# Designing a minibinder against a ribonuclease H family protein

The target was a ribonuclease H family protein from Eubacteriales, possibly a single domain of it.

Target sequence: MYKVYTDGAYSPRKDVGGIGFIILNDKGSVVAEFNKSYTNTTNQRMEQMAVIQALKSITVPSEIEVYSDSAYVVETYNSGWKRNCNNDLWTTIDLLLKFHKSVKFIHVRGHNGDDLNERCDRNARAAVERSSYIKPNVFKL

Starting binder sequence: DIEDKNYSKKEKRELIKGALDGYEEIAKYQGNKEGLKKVKEIREMLKKGYSLKEIRKKLKILLSELFGGSPEEWEQNDLFLKMLAKKN

Backbone model:
């Protein structure tokens, strides 16, 4: 069972988005930590993309808990919020959920002292600020 | 979790079979004919008793085909491929 923390960020001034994720194993050890920047995007798409990239990095069907402060992502799966846009990304998340044994979305309050959520937020914002040295994208969408 | 367990060869082969079902669904969604061909190839290699080393060589190519990046990046960074390479 993996615990996954994700966060997205977007700078309207720079017109650049960023993601961050952290993956813990069942012993609480960090086994993956990642950030990346994107152009031509939105804040909500970055929240979705952070989940997508984290779930793609787990390449064997697993039991997963995803911790996110994004009501957009969490409530869509937990409360059935209507999917009016970004359905290319919703469809991708749905496919990854079918790949894994189980995925639970757990809401965390942003900026409320969750150290790993705050670390993901810093990583996502760092990716936005460092857009000039973007790590190679190893995953297609 | 996958990175912390010492799996037998039989258990590793069963994990690969389960993962291939998921990879097939991703390839179908993408319309990825090359991905589907690679899934079929690896299933036949499993059926014919190919070594885990030979299967890993094909798996890294499949992961690159489905998810992007180079096969070397997958081989170096992917927890599942690393676990498959471990000796018992």
């Amino acid at each position: 069972m993996y615990k996954v923390y994700t966060d997205g960020a977007y700078s309207p001034r720079k017109d650049v988005g960023g993601i961050g994720f952290i993956i813990l194993n069942d012993k609480g050890s960090v086994v993956a930590e990642f950030n990346k920047s994107y152009t031509n995007t939105t804040n909500q798409r970055m929240e979705q993309m952070a989940v997508i990239q984290a779930l793609k990095s787990i390449t064997v069907p697993s039991e997963i808990e995803v911790y996110s402060d994004s009501a957009y992502v969490v409530e869509t799966y937990n409360s059935g919020w209507k999917r009016n846009c970004n359905n290319d990304l919703w469809t991708t998340i749905d496919l990854l959920l079918k790949f894994h044994k189980s995925v639970k979305f757990i809401h965390v309050r942003g900026h409320n002292g969750d150290d790993l959520n705050e670390r993901c937020d810093r990583n996502a914002r760092a990716a936005v600020e460092r857009s000039s040295y973007i790590k190679p994208n190893v995953f297609k969408l | 979790d996958i990175e912390d367990k010492n799996y037998s060869k039989k258990e590793k082969r069963e994990l690969i079979k389960g993962a291939l079902d998921g990879y097939e669904e991703i390839a179908k969604y993408q319309g990825n004919k090359e991905g589907l061909k690679k899934v079929k190839e690896i299933r036949e290699m499993l059926k014919k008793g190919y070594s885990l080393k030979e299967i890993r060589k094909k798996l890294k190519i499949l992961l690159s085909e489905l998810f992007g990046g180079s096969p070397e990046e997958w081989e170096q960074n992917d927890l599942f491929l690393k676990m498959l390479a471990k000796k018992n």

All structures and changes in binding were predicted by computation, and none was confirmed by measurement.

## The binder's fourth helix

The first variant placed lysine in place of binder Gln76, which had no lasting contact with the target. Predicted binding was improved, and this design became the template for further changes. Lys76 made no lasting contact either, but the backbone of binder Phe67 gained a hydrogen bond to target Lys56, suggesting an indirect effect.

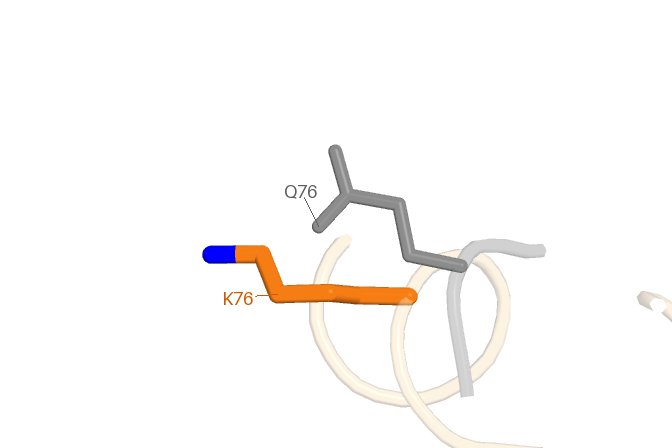
Lysine in place of binder Gln76, with no target residue near enough to draw; close-ups show old side chains gray, new ones orange and target residues blue. In every panel, a dashed line is a polar contact in that particular model; the text goes by what most predictions agree on, which may be fewer bonds.

Next came valine in place of binder Trp74, which lay against target Thr59, and aspartate in place of Glu75, which had no persistent partner. The pair was computed to be favorable and was retained. Neither new residue held a contact, but binder Phe67 now reached target Thr59 and Phe99. Removing the bulky indole may have let the surfaces settle together, although the changes were not tested separately.

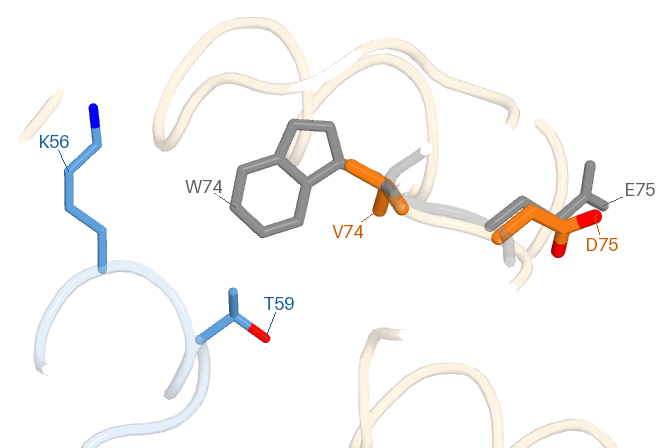
Valine and aspartate in place of binder Trp74 and Glu75, with target Lys56 and Thr59.

## The amino terminus and first helix

Serine was introduced in place of binder Asp1, and valine in place of Gly22. Asp1 had hydrogen-bonded to the backbone of target Met1 and Asp26 while lying near the latter's negative charge; Gly22 only grazed target Phe99. This variant was expected to be a stronger binder and became the template. In a shifted pose, Ser1 hydrogen-bonded to target Asp26, Val22 met Phe99, and binder Leu15 and Ala19 reached target Val60 and Thr59. Relief of charge repulsion and added nonpolar contact could both have contributed.

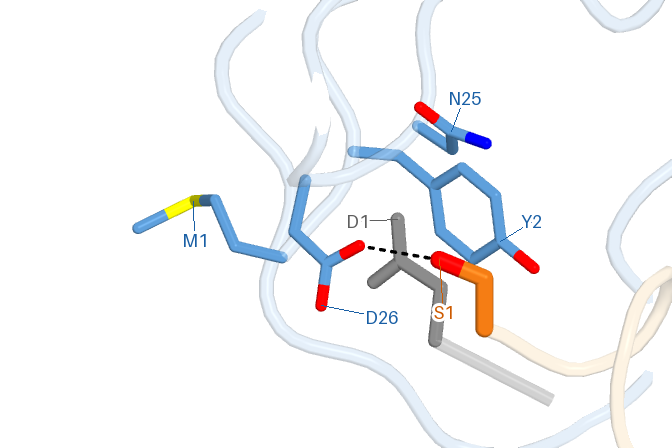
Serine in place of binder Asp1, with target Met1, Tyr2, Asn25 and Asp26.

## The surface around target Ser57

Arginine was tried in place of binder Phe80, whose ring rested on target Thr59 and Val60 and whose backbone hydrogen-bonded to that of Ser57. Predicted binding was greatly reduced, and no reliable complex could be modelled. A charged side chain probably suited this largely nonpolar patch poorly.

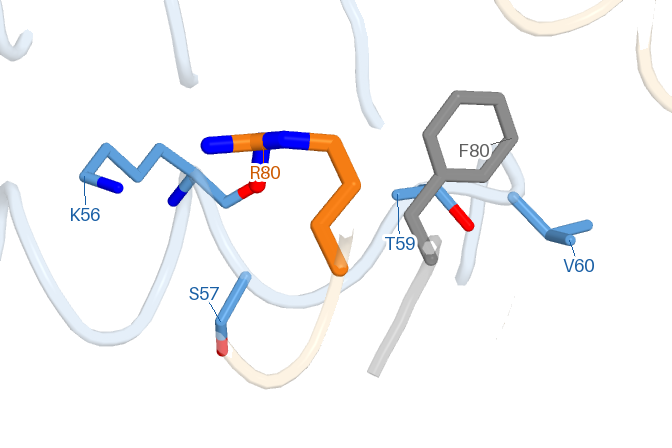
Arginine in place of binder Phe80, with target Lys56, Ser57, Thr59 and Val60.

Another variant carried alanine in place of binder Val22, Ile26 and Leu79, and glycine in place of Asp78. Val22 had touched target Phe99; Ile26, Leu95 and Leu96; and Leu79, Ile23, Val31 and Ala32. Asp78 had formed a salt bridge with target Lys56. The calculation strongly disfavored the set, leaving the binder's placement uncertain. Trimming so many side chains presumably removed too much buried surface, though no single change could be blamed.

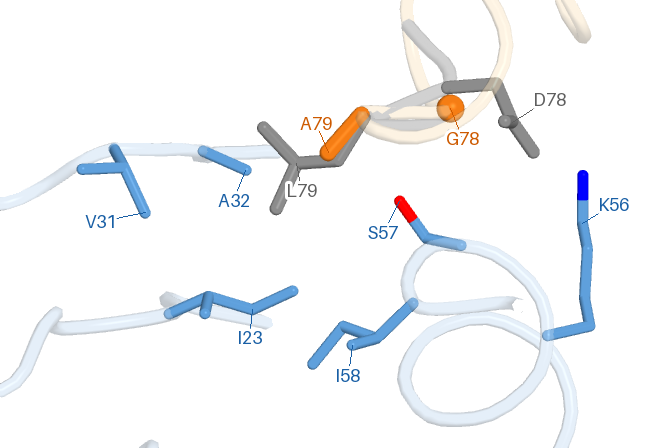
Alanine and glycine in place of binder Leu79 and Asp78, overlaid on the template, with target Ile23, Val31, Ala32 and Lys56 to Ile58.

## The loop facing target Lys36

Aspartate was put in place of binder Gly69, which only brushed target Lys36. The change was computed to be unfavorable and was set aside. Asp69 formed salt bridges with target Lys36 and Lys56 and a hydrogen bond to Gln53, but binder Ala19 and Tyr23 lost hold of target Thr59. In this template, the new charge pairs apparently failed to repay losses elsewhere.

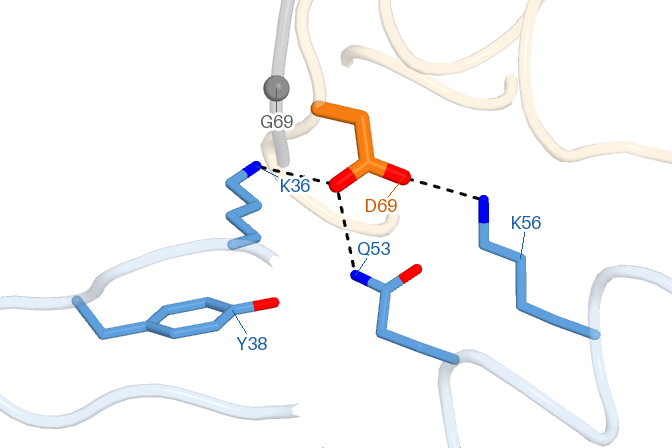
Aspartate in place of binder Gly69, with target Lys36, Tyr38, Gln53 and Lys56.

## The target's strands and Thr59

One variant combined glutamine in place of binder Glu3 and Glu73, isoleucine in place of Ala19, and phenylalanine in place of Leu79. Glu3 had hydrogen-bonded to target Tyr2 and Asn25, Glu73 paired with target Lys36, Ala19 touched target Thr59, and Leu79 sat against the strands. The combination was predicted to be severely damaging and gave no dependable structure for the complex. Crowding by the larger residues and loss of a salt bridge were both plausible causes.

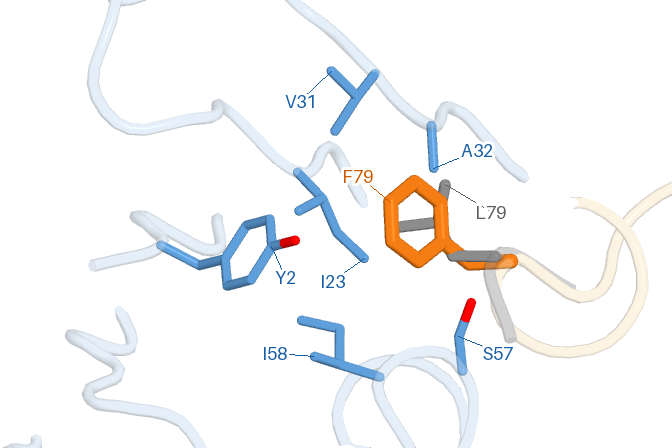
Phenylalanine in place of binder Leu79, overlaid on the template, with nearby target residues including Ile23, Val31 and Ala32.

Histidine in place of binder Glu3 was then paired with serine in place of Tyr23. Besides its hydrogen bonds, Glu3 had touched target Val31, while Tyr23 lay against target Thr59 and hydrogen-bonded to it. A much weaker binder was expected, and its position could not be established. Serine kept a hydroxyl but probably lacked the reach of tyrosine, and histidine may have disturbed the terminal hydrogen bonds.

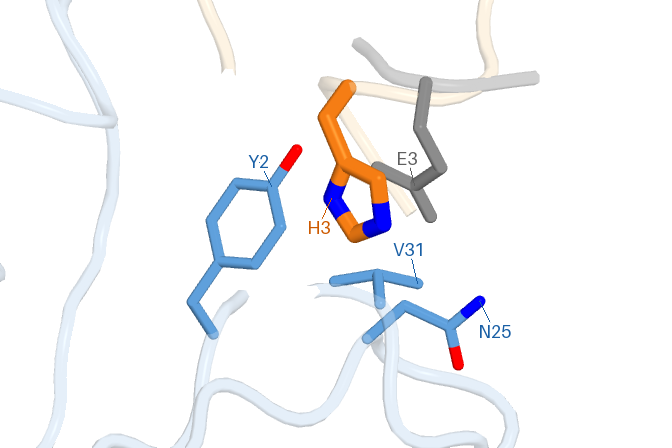
Histidine in place of binder Glu3, overlaid on the template, with target Tyr2, Asn25 and Val31.

The following variant had arginine in place of binder Tyr23 and lysine in place of Phe80, both of which had contacted target Thr59. Predicted binding was sharply reduced, with no trustworthy docking arrangement. As with Arg80, exchanging aromatic surface for positive charge seemed ill-suited to this region.

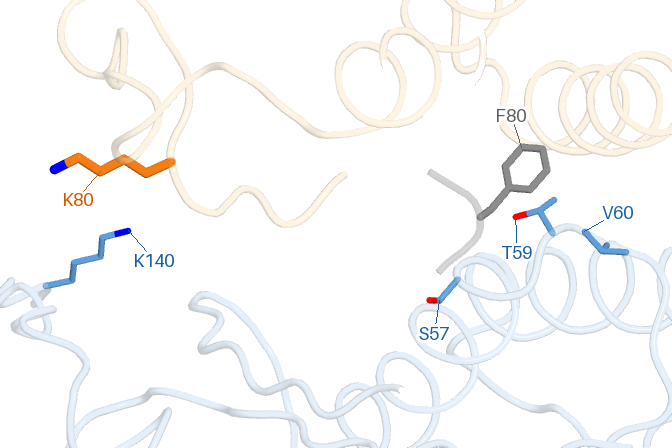
Lysine in place of binder Phe80, overlaid on the template, with target Ser57, Thr59, Val60 and Lys140.

## The target's helices

Aspartate in place of binder Gly69 returned, joined by valine in place of Ile16, serine in place of Tyr29 and asparagine in place of Asp78. Gly69 had skimmed target Lys36, and Ile16 had no regular partner. Tyr29 had contacted target Asn87, Asp88 and Thr91, and Asp78 had paired with target Lys56. The calculation favored this variant, which became the template.

Asp69 again engaged target Lys36, Lys56 and Gln53. Asn78 stayed against target Ser57, Ser29 lightly touched target Thr91 and Leu95, and Val16 remained without a contact. Binder Asn77 gained contact with target Phe21 and a hydrogen bond to Gln53. Neutralizing position 78 may have freed Lys56 for Asp69, but this was not isolated. A change disfavored alone could thus belong to a favored combination.

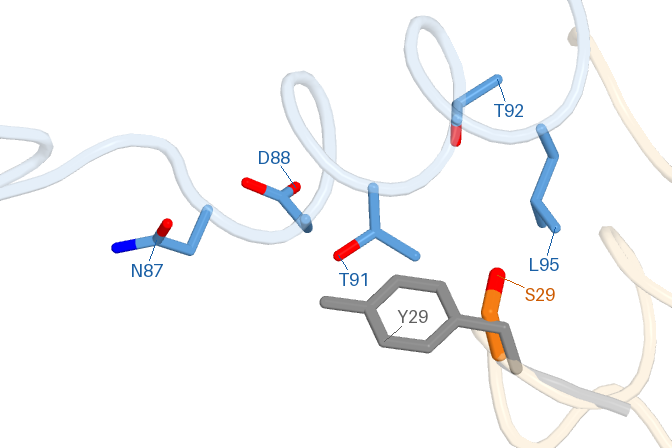
Serine in place of binder Tyr29, with target Asn87, Asp88, Thr91, Thr92 and Leu95.

Valine was tested in place of binder Ile26, with tyrosine in place of Phe67. Ile26 had nestled against target Thr92, Leu95 and Leu96, and Phe67 against target Ile52 and Lys56. These conservative changes were computed to be highly unfavorable, and no convincing complex emerged. Losing a methylene group might have loosened the packing, or the added hydroxyl might have been buried without a partner.

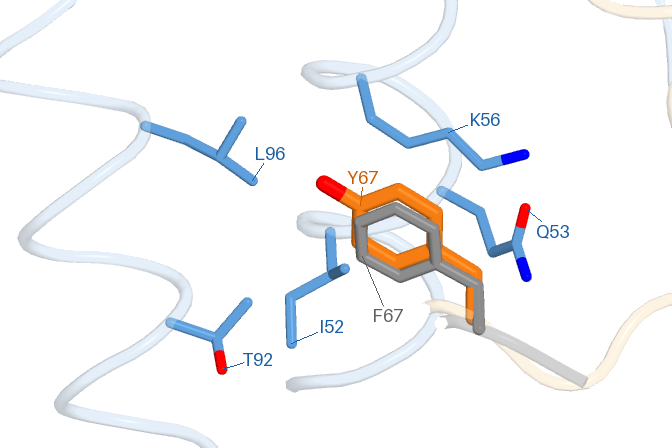
Tyrosine in place of binder Phe67, overlaid on the template, with target Ile52, Gln53, Lys56, Thr92 and Leu96.

## Contacts from the binder's two ends

Histidine in place of binder Glu3 was revisited alongside arginine in place of Lys76. Glu3 still bonded to target Tyr2 and Asn25, and Lys76 by now lay against target Phe34. The pair was strongly disfavored by the calculation. Neither replacement kept a stable contact, and binder Asp4 lost its salt bridge to target Lys27. Losses at binder Val22 and Tyr23 suggested that the disturbance had spread.

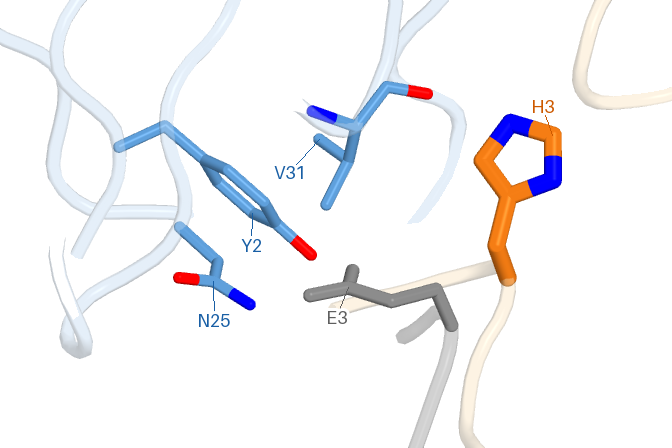
Histidine in place of binder Glu3, with target Tyr2, Asn25 and Val31.

Glutamine in place of binder Asn78, which touched target Ser57, was combined with methionine in place of Phe80, which covered target Thr59 and Val60. The result was expected to be a weaker binder. Gln78 hydrogen-bonded to the backbone of target Lys56, but Met80 kept only Thr59, losing Val60 and the backbone bond to Ser57. Binder Tyr23 also left target Thr59. Flexible methionine may have been an incomplete substitute for the ring.

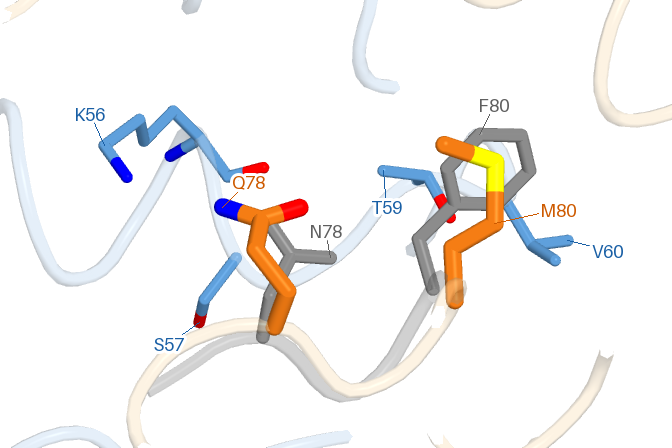
Methionine and glutamine in place of binder Phe80 and Asn78, with target Lys56, Ser57, Thr59 and Val60.

## The center of the interface

A further variant introduced phenylalanine in place of binder Ile26, arginine in place of Phe67, serine in place of Asp69 and tyrosine in place of Asn77. Ile26 and Phe67 had lain against the target's helices, Asp69 paired with its lysines, and Asn77 bonded to its Gln53 and Ser57. The set was predicted to be very damaging, and the binding mode was unresolved. Crowding, lost polar bonds and a positive charge beside target Lys56 were all possible explanations.

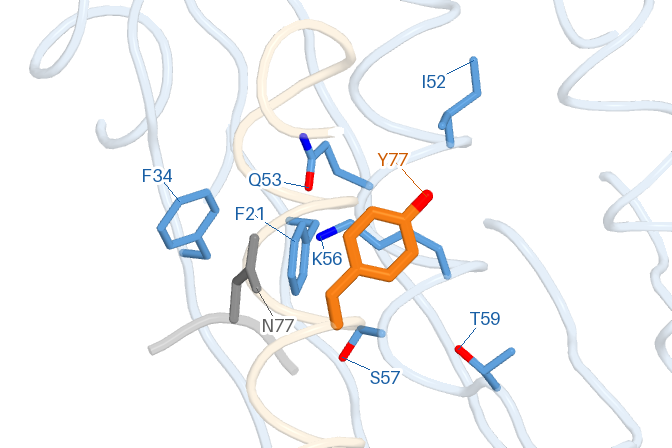
Tyrosine in place of binder Asn77, overlaid on the template, with target residues including Phe21, Phe34, Gln53 and Ser57.

Phenylalanine in place of binder Leu15 was accompanied by isoleucine in place of Val22 and Met83, and lysine in place of Leu79. Leu15 had touched target Val60; Val22, Leu95, Leu96 and Phe99; and Leu79, Ile23, Val31 and Ala32. Met83 had no consistent contact. Predicted binding was reduced by a wide margin. Phe15 stayed on target Val60, which Ile83 grazed, while Ile22 lost target Leu95. Lys79 kept a backbone bond to target Ser57 but left the nonpolar patch for Tyr2, perhaps displacing binder Ser1 and Glu3, which both lost contacts there.

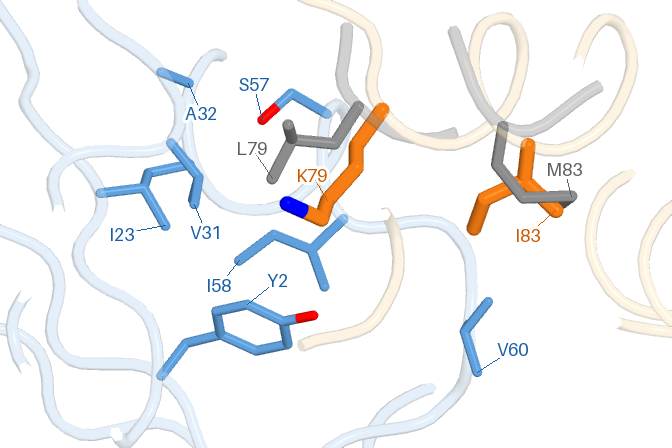
Lysine and isoleucine in place of binder Leu79 and Met83, with target residues including Tyr2, Ile23, Val31 and Val60.

## The interface margins and nonpolar patches

Aspartate was placed in place of binder Glu3, phenylalanine in place of Lys76, tyrosine in place of Leu79 and leucine in place of Phe80. The originals had contacted, respectively, target Tyr2 and Asn25; Phe34; the patch around Val31; and Thr59 and Val60. This design was expected to be a far weaker binder and could not be placed reliably. Preserving charge at position 3 and hydrophobicity at 80 was not enough, possibly because length and shape also mattered.

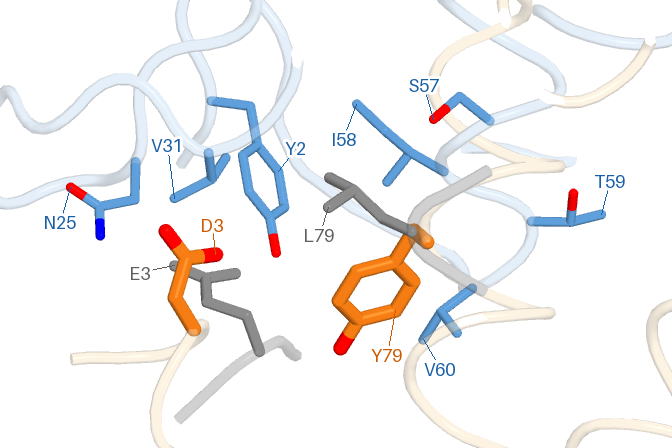
Tyrosine and aspartate in place of binder Leu79 and Glu3, overlaid on the template, with target residues including Tyr2, Asn25 and Val31.

Phenylalanine in place of binder Glu3 was tried with serine in place of Val22, glycine in place of Asp69 and arginine in place of Asn78. Glu3 had bonded to target Tyr2 and Asn25, Val22 met the helix bearing target Phe99, Asp69 engaged the target's lysines, and Asn78 touched target Ser57. The calculation heavily disfavored the variant and found no credible bound arrangement. Polar bonds and nonpolar packing were probably lost together.

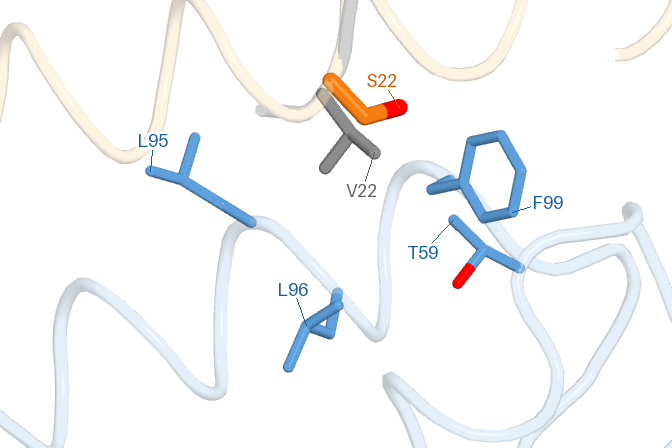
Serine in place of binder Val22, overlaid on the template, with target Thr59, Leu95, Leu96 and Phe99.

## The preferences of the target

The best design was the template carrying Ser1, Val16, Val22, Ser29, Asp69, Val74, Asp75, Lys76 and Asn78. Its interface was modelled with confidence, and it was expected to be a much stronger binder than the starting design.

Final binder sequence: SIEDKNYSKKEKRELVKGALDVYEEIAKSQGNKEGLKKVKEIREMLKKGYSLKEIRKKLKILLSELFGDSPEEVDKNNLFLKMLAKKN

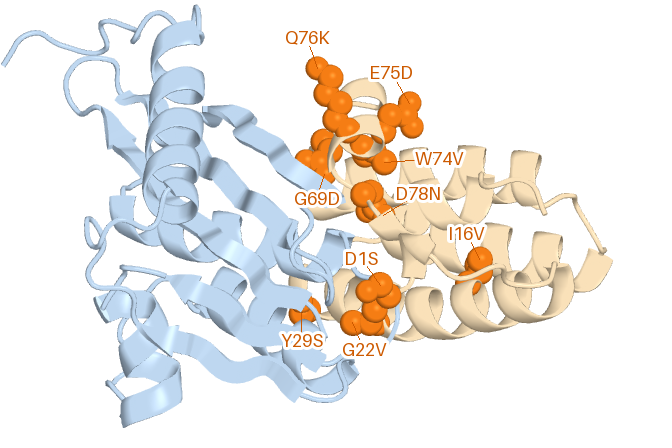
The final complex, with the target pale blue, the binder pale orange and side chains differing from the start as orange spheres.

The predictions favored closely fitted nonpolar residues on the binder: Leu79 against target Ile23, Val31 and Ala32; Phe80 over target Thr59 and Val60; Val22 and Ile26 along the helix bearing target Leu95 and Leu96; and Phe67 beside target Ile52. Binder Tyr23 supplied both packing and a hydrogen bond at target Thr59.

Among polar residues, they favored binder Glu3 at target Tyr2 and Asn25, neutral Ser1 beside target Asp26, and Asn77 at target Gln53 and Ser57. The acidic binder residues Glu73 and Asp69 complemented target Lys36, although Asp69 was favored only in a combination that included neutral Asn78.

The predictions argued against positive charge on the nonpolar patches, resizing well-fitted side chains, and gaining salt bridges at the expense of contact with target Thr59. Only the penalties for Arg80 and for Asp69 in the earlier template were isolated; the other warnings rested on combined changes.